# Interface substitutions in a minibinder against S-adenosylmethionine tRNA ribosyltransferase

The target was a bacterial S-adenosylmethionine tRNA ribosyltransferase, represented by a sequence that may cover only one domain of the protein. The site combined a helical patch, bearing arginines and a tryptophan, with neighboring loops and strands.

Target sequence: MMASSVELEDAILRLLEERGADKTICPSEAARVVAGEDWRESMPAVREAAHRLVSRGSIVVTQEGEVVDGNTARGPVRLRLR

Starting design, an 87-residue minibinder: SLYEEMRSLTIKIAKLMKKLKLSEESVDSIIDSFKDEFYEWLVIALESVAKKVSKQTSSNAIQLKKALKELKKKALLAMIIEAIKNQ

Co-folded model of the target and the binder:
Amino acid sequence: MMASSVELEDAILRLLEERGADKTICPSEAARVVAGEDWRESMPAVREAAHRLVSRGSIVVTQEGEVVDGNTARGPVRLRLR
Amino acid sequence: SLYEEMRSLTIKIAKLMKKLKLSEESVDSIIDSFKDEFYEWLVIALESVAKKVSKQTSSNAIQLKKALKELKKKALLAMIIEAIKNQ
């Protein structure tokens, strides 16, 4: 059973709040919290959850310390509180 | 094993990147891409780091560039092996 986008949004925000404002998480961390061993199946939903949080101004997507557009970035991205 | 060799190289790369004061985020991205077996992402990250240090000539930079190249080769091999298993 894949985790819902809402569950993943909450996981992202909780992890970032626990981690701290200057820190980042890998999107897979949110998937692992909600879906455990099935986390890979949740990764498309994680991307969508992150996109919604970016649209609302809650988080940014970063790559090598720079804010990027998650829709066009290639390679590993991380998530950070606004 | 291939995985263990890659893990050893990832640890070495992370240490060298820290010595060269490359960002914590870049280090974490390489570590996490390896741990998640996202080898396509790992290769892109390795290439990005190699570009950033390409003109540096210190001992640490030379060692880093060598390790980046080796891990990239192994990651590409791992991707090929995975593709064969999925046929």

In the starting complex, binder helix 2 ran from target Lys23 and the Thr62 to Gly65 segment, past Arg78 and Cys26, to the helical patch of Ser28, Arg32, Trp39 and Arg40. Binder helix 3 lay against target Glu64 and the loop formed by Arg74, Gly75 and Pro76.

All structures and binding effects described here were predicted by computation, and none was measured in the laboratory. A script chose the substitutions. Each variant was built on and compared with the baseline, meaning the best design up to that point.

## D32P, D36A and K52N

In binder helix 2, Asp32 packed against target Cys26 and formed a salt bridge with Arg78, close to the like-charged Glu29. Binder Asp36 hydrogen-bonded to target Ser28, paired with Arg32, rested on Trp39 and made a backbone hydrogen bond with Arg40. In helix 3, Lys52 paired with target Glu64.

Computed binding went down sharply, and no reliable pose was found. Each substitution removed a charged partner, and proline tends to disrupt helices, so several causes were plausible.

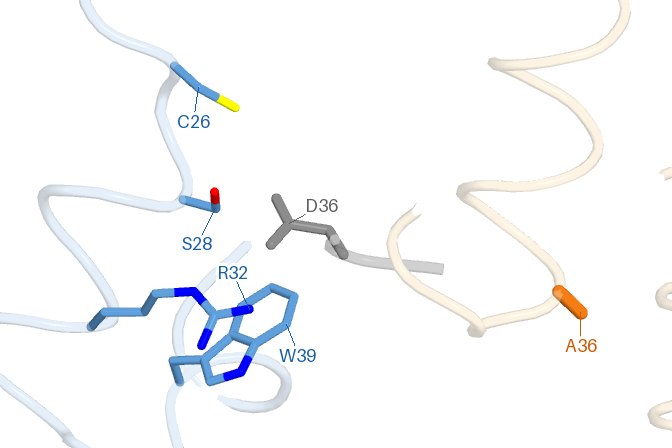
D36A overlaid on the baseline pose near target Ser28, Arg32 and Trp39, with the old side chain gray, the new one orange and target residues blue. Each close-up shows one of several predicted models, with close polar atoms joined by dashes; the discussion ignores those that don't recur across predictions.

## D36K and I44L

D36K reversed the binder's charge opposite target Arg32, while I44L reshaped a helix 3 side chain that lay against target Arg74 and Gly75. By the model, this variant was far less likely to bind, and its placement was uncertain. Repulsion between lysine and the target arginine was a reasonable explanation, although the leucine's effect could not be separated.

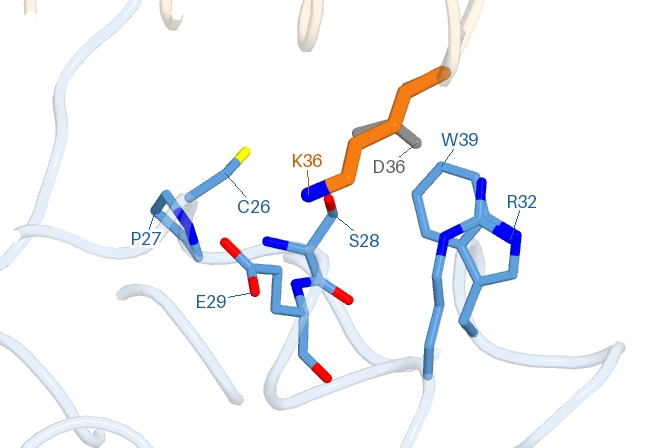
D36K overlaid on the baseline pose beside target Ser28, Glu29, Arg32 and Trp39.

## E24R, E25T and A45V

Glu24, in binder helix 2, formed a salt bridge with target Lys23. Its neighbor Glu25 hydrogen-bonded to target Thr62 and the backbone of Gln63, Glu64 and Gly65, and packed against Glu64 and Arg78. In helix 3, Ala45 touched target Pro76.

The substitutions were predicted to destabilize the complex severely, leaving no well-defined arrangement. Threonine was probably too short to replace glutamate's hydrogen bonds, and arginine would have faced a like charge.

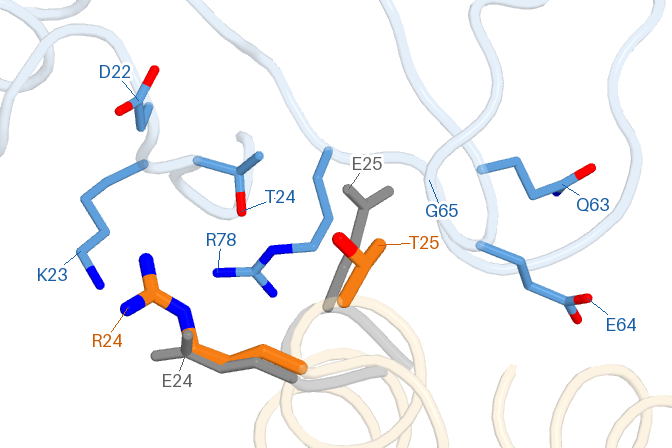
E25T and E24R superimposed on the baseline pose with target Lys23, Gln63, Glu64, Gly65 and Arg78.

## D36M and I44Y

Methionine replaced binder Asp36, the partner of target Ser28 and Arg32, and tyrosine replaced binder Ile44 over target Arg74 and Gly75. The pair was computed to be strongly unfavorable and gave no trustworthy pose. Methionine cannot reproduce a carboxylate's polar bonds, and the tyrosine ring may also have crowded the target loop.

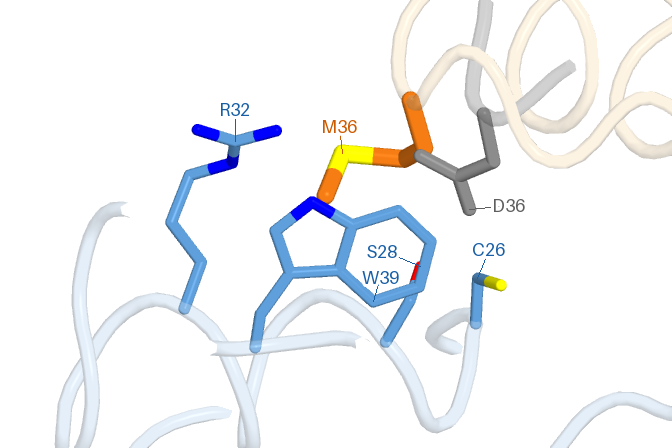
D36M with target Cys26, Ser28, Arg32 and Trp39.

## D28Y, D36T and W41L

In binder helix 2, Asp28 only grazed target Arg78, while Asp36 engaged the helical patch. Trp41, in helix 3, covered target Gly75 and Pro76. Together the substitutions were expected to reduce affinity greatly, and the binder could not be placed with confidence. Threonine is polar but uncharged, so losing the salt bridge to target Arg32 was one likely contributor.

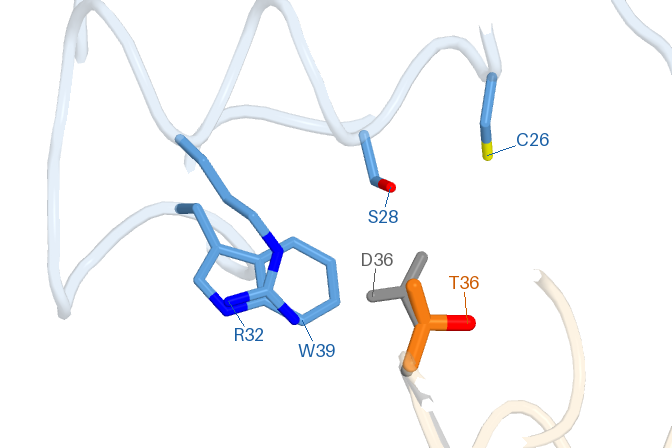
D36T overlaid on the baseline pose near target Cys26, Ser28, Arg32 and Trp39.

## D28L and F38I

Binder Asp28 lay at the edge of target Arg78, and Phe38, in the loop between binder helices 2 and 3, packed against target Trp39. With both replaced, computed binding went down. The new Leu28 packed against target Arg78, whereas binder Ile38 made no lasting contact. Removing a negative charge near the arginine may have cost more than the packing returned, but neither substitution was tested alone.

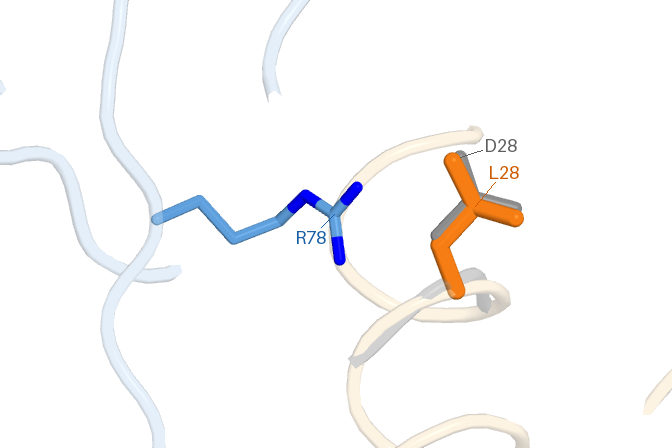
D28L beside target Arg78.

## D32L, F38I and I44E

This variant replaced binder Asp32, which contacted target Cys26 and Arg78, binder Phe38, which lay on target Trp39, and binder Ile44, which met target Arg74 and Gly75. The model rated it much less likely to bind and produced no dependable pose. Leucine would have relieved repulsion from target Glu29 but also removed the Arg78 salt bridge, possibly a poor exchange. The other substitutions may have added to the loss.

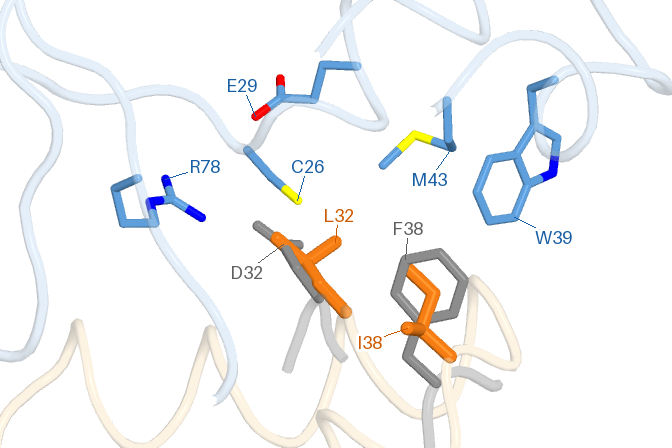
D32L and F38I with target Cys26, Glu29, Trp39 and Arg78.

## E25S, S33Y and S48R

Binder Glu25 held the target's Thr62 to Gly65 segment. Farther along helix 2, Ser33 brushed target Pro76, and in helix 3, Ser48 hydrogen-bonded to target Glu64. The combination was computed to be highly unfavorable, with no clear binding geometry. Serine probably could not span the distance that glutamate had bridged, though the result did not assign the loss to any one position.

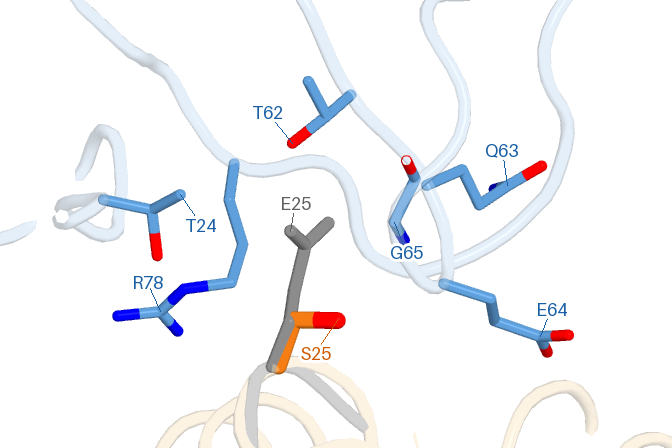
E25S superimposed on the baseline pose with target Thr62, Gln63, Glu64, Gly65 and Arg78.

## R7K, D28E and F38L

Arg7, in binder helix 1, had no persistent target contact. Binder Asp28 and Phe38 lay by target Arg78 and Trp39, respectively. These conservative substitutions were expected to reduce affinity, and the starting design remained the baseline.

The longer Glu28 packed against target Arg78 and formed a salt bridge with it, but binder Glu24 lost its bridge to target Lys23. Neither Lys7 nor Leu38 steadily engaged the target. One ion pair may simply have been traded for another, and the contacts did not single out a cause.

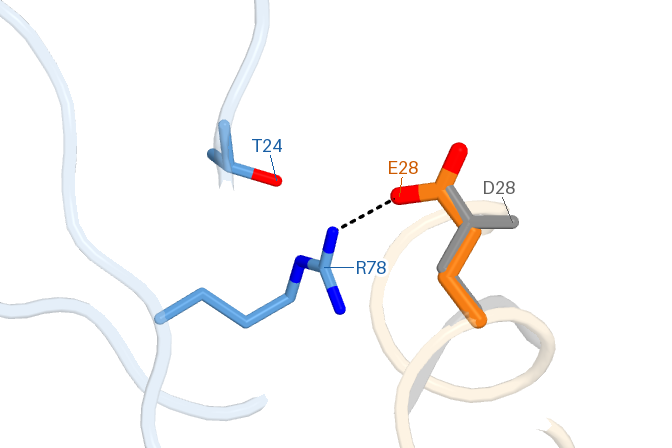
D28E with target Thr24 and Arg78.

## W41N

Trp41, the large aromatic residue of binder helix 3 that covered target Gly75 and Pro76, became asparagine. This single substitution was predicted to stabilize the complex, and the variant became the baseline.

Asn41 packed against the same target residues, while binder Glu25 lost its hydrogen bond to the backbone of target Gln63. The contacts did not explain the gain. A smaller, polar side chain may have fitted more easily against the exposed backbone of a glycine-proline loop.

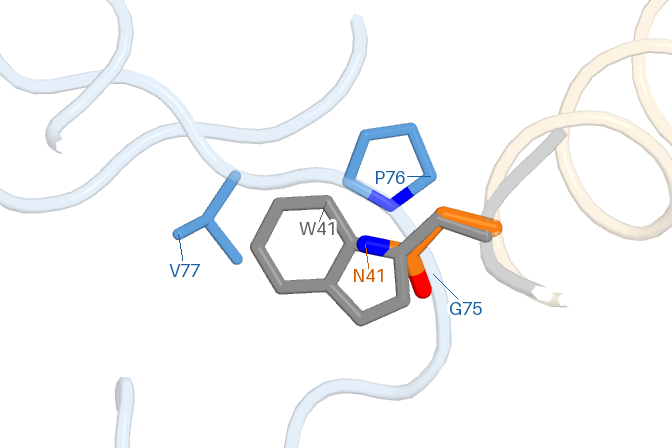
W41N against target Gly75, Pro76 and Val77.

## S29T, S33Q and S48R

In binder helix 2, Ser29 rested on target Pro76 and Ser33 scarcely reached it. Binder Ser48 hydrogen-bonded to target Glu64. Computed binding went up, and all three substitutions were carried forward.

Thr29 and Gln33 both packed against target Pro76, as binder Ile44 now did. Arg48 hydrogen-bonded to the backbone of target Arg74, despite their like charges. Binder Ala45 lost contact with target Pro76, and binder Glu25 stopped packing against target Glu64. Fuller enclosure of the proline and the new backbone bond could both have helped. The earlier loss with S48R therefore probably reflected its accompanying substitutions or the different baseline.

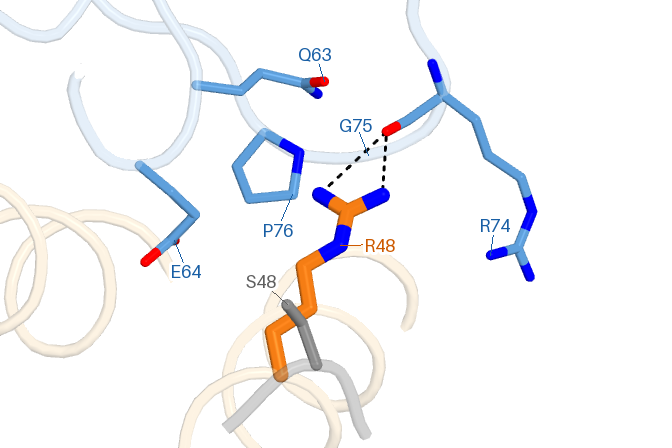
S48R with target Glu64, Arg74, Gly75 and Pro76.

## S26H and F38N

Ser26, in binder helix 2, hydrogen-bonded to target Glu64, and the binder's loop residue Phe38 lay on target Trp39. The variant was more likely to bind, by the model, and was adopted as the baseline.

His26 packed against target Glu64, whose salt bridge passed from binder Lys52 to Arg48. Binder Asp28 gained a backbone hydrogen bond with target Arg78. Asn38 had no stable target contact, so aromatic packing at this position was dispensable here. The gain may have come from the rearrangement around Glu64 or from asparagine suiting the binder loop.

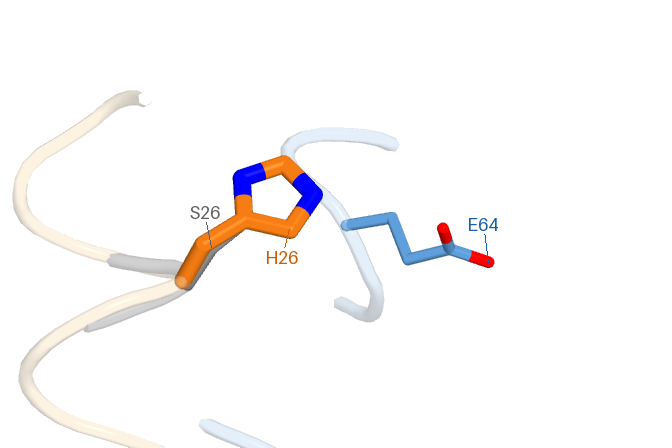
S26H beside target Glu64.

## E25T and D36W

Binder Glu25 still hydrogen-bonded to target Thr62 and the backbone of Glu64 and Gly65, and binder Asp36 still bonded to target Ser28 and Arg32. Replacing them was predicted to destabilize the complex greatly, and no credible pose remained. The substitutions accumulated so far apparently could not compensate for removing carboxylates at both ends of helix 2.

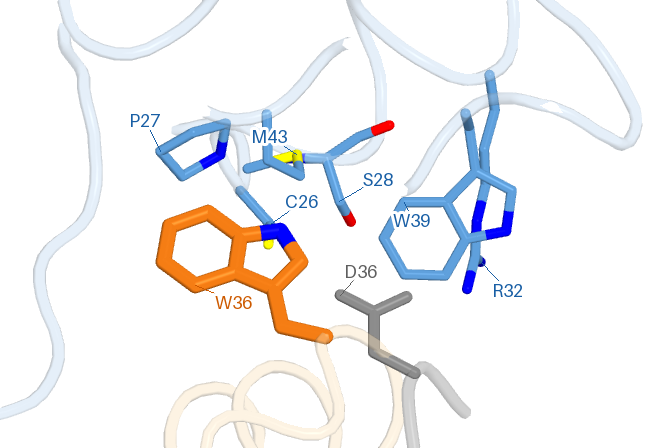
D36W among target Cys26, Ser28, Arg32, Trp39 and Met43.

## E24R, E37D and R48L

Binder Glu24 paired with target Lys23, and Glu37, in the binder loop, lightly touched target Arg40. Binder Arg48 linked target Glu64 to the backbone of Arg74. The set was computed to be unfavorable.

Asp37 gained a salt bridge to target Arg40, but Arg24 put a positive charge beside target Lys23, and Leu48 kept only packing against target Glu64. Binder His26 gained a hydrogen bond to that glutamate, while binder Glu25 and Asp28 lost their backbone bonds with target Glu64 and Arg78, respectively. The polar losses probably outweighed the additions.

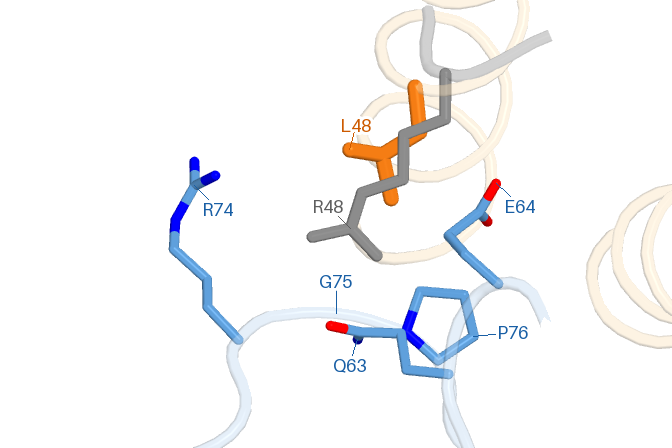
R48L with target Glu64, Arg74, Gly75 and Pro76.

## E25Q, D28E and I44D

E25Q neutralized the binder side chain at the target's Thr62 to Gly65 segment. Binder Asp28 had a backbone hydrogen bond with target Arg78, and binder Ile44 lay on target Gly75 and Pro76. Computed binding went down for this combination.

Gln25 kept hydrogen bonds to target Thr62 and Gly65 and packed against Thr24 and Arg78, but lost the Glu64 backbone bond. Glu28 exchanged its backbone bond for a salt bridge to target Arg78, and Asp44 stayed on the target loop. Weaker hydrogen bonding by the amide, or a charge placed against nonpolar proline, could have accounted for the decline.

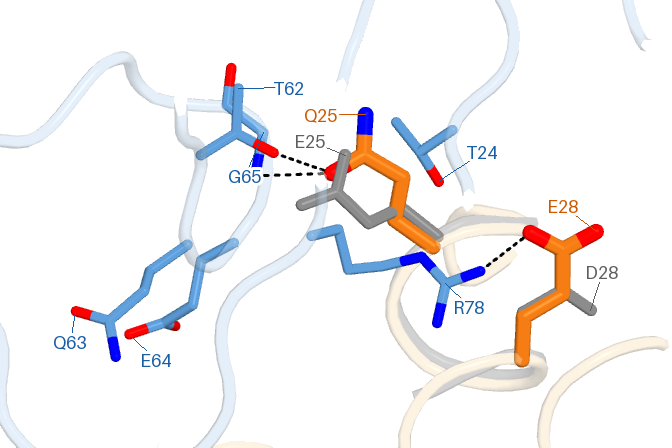
E25Q and D28E with target Thr24, Thr62, Glu64, Gly65 and Arg78.

## D36Y and E37Y

Tyrosines replaced binder Asp36, in contact with the helical patch, and binder Glu37, at the fringe of target Arg40. The change was expected to reduce affinity.

Tyr36 spread across target Cys26, Ser28, Glu29, Arg32 and Trp39 without aspartate's polar bonds, and Tyr37 remained peripheral. Binder Asn38 picked up a hydrogen bond to target Ser28, but target Glu64 lost its backbone bond to binder Glu25 and its salt bridge to binder Arg48. Broad packing seemed to replace the charged interaction only in part.

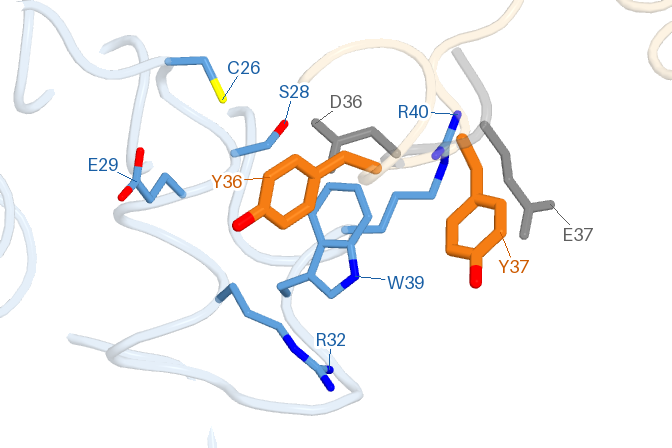
D36Y and E37Y with target Ser28, Arg32, Trp39 and Arg40.

## Q33T and K35I

In binder helix 2, Gln33 packed against target Pro76, and Lys35 sat near the like-charged target Arg32. Computed binding was essentially unchanged, so the baseline was kept. Thr33 preserved the proline contact, and Ile35 made only glancing contact with the arginine. Either both positions were tolerant or their effects cancelled.

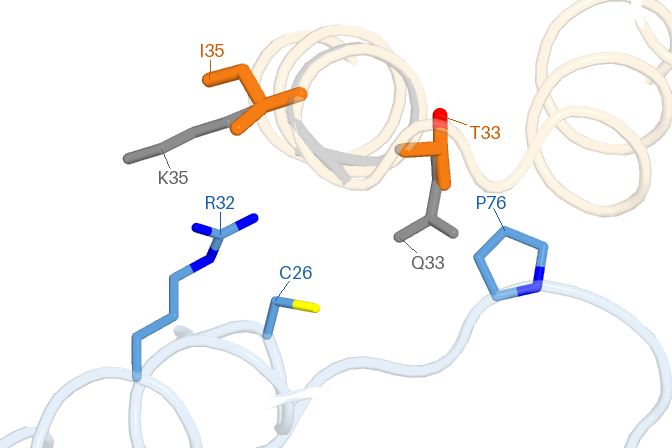
Q33T and K35I with target Cys26, Arg32 and Pro76.

## D36A

Binder Asp36, which contacted target Ser28, Arg32, Trp39 and Arg40, was shortened to alanine with no other change. This was computed to be strongly unfavorable.

Ala36 retained the packing against target Trp39 and the backbone bond with Arg40, and binder Lys35 gained a backbone hydrogen bond with target Arg32. The hydrogen bond to target Ser28 and the salt bridge to Arg32 were gone. Because the substitution stood alone, it pointed to the carboxylate as a major contributor, consistent with every other variant at this position.

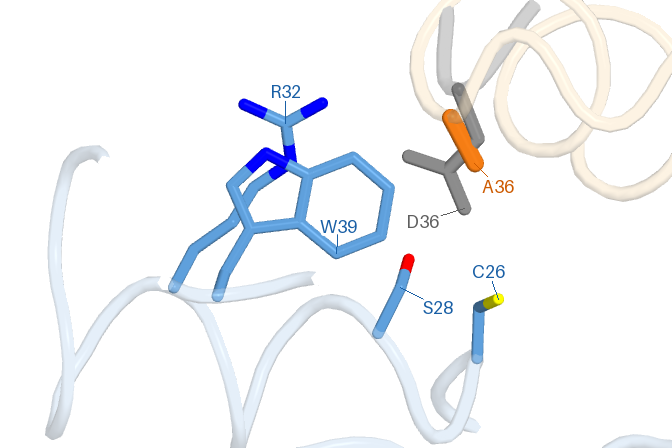
D36A with target Cys26, Ser28, Arg32 and Trp39.

## S26H, S29T, S33Q, F38N, W41N and S48R combined

The best design carried these six substitutions. By the model, it was far more likely to bind than the starting design, and its interface was predicted with confidence.

Final design: SLYEEMRSLTIKIAKLMKKLKLSEEHVDTIIDQFKDENYENLVIALERVAKKVSKQTSSNAIQLKKALKELKKKALLAMIIEAIKNQ

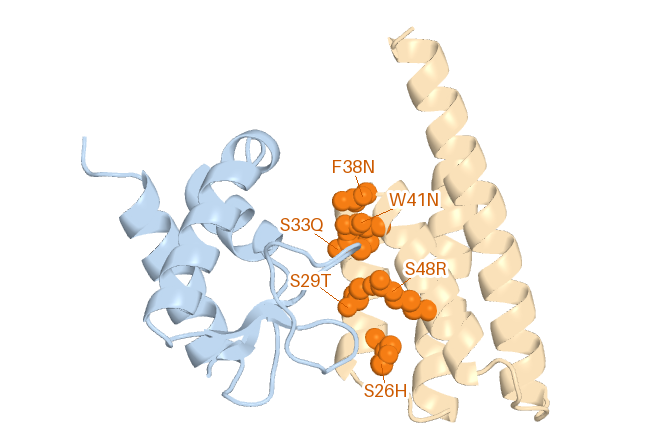
The whole final complex, with the target pale blue, the binder pale orange and side chains that differ from the start shown as orange spheres.

The predictions favored an acidic face on binder helix 2. Asp36, paired with target Ser28 and Arg32, had the clearest support. Binder Glu25 at the target's Thr62 to Gly65 segment, binder Asp32 at target Arg78 and binder Glu24 at target Lys23 also appeared worth keeping, although they were only changed alongside other positions.

Around target Gly75 and Pro76, the predictions favored moderately sized binder side chains: Asn41 in place of tryptophan, together with Thr29, Gln33 and Ile44. At target Glu64 they favored binder His26 for packing and Arg48 for a salt bridge, the arginine also reaching the target's Arg74 backbone. Only W41N was shown to raise computed binding by itself. Binder position 38 did not need an aromatic ring, and positions 33 and 35 tolerated a joint change.

The predictions argued against removing or reversing the helix 2 negative charges, shortening Glu25, or trading the polar bonds of Asp36 for bulk. New salt bridges from binder positions 28 and 37 brought no net predicted benefit in variants that also lost established polar contacts.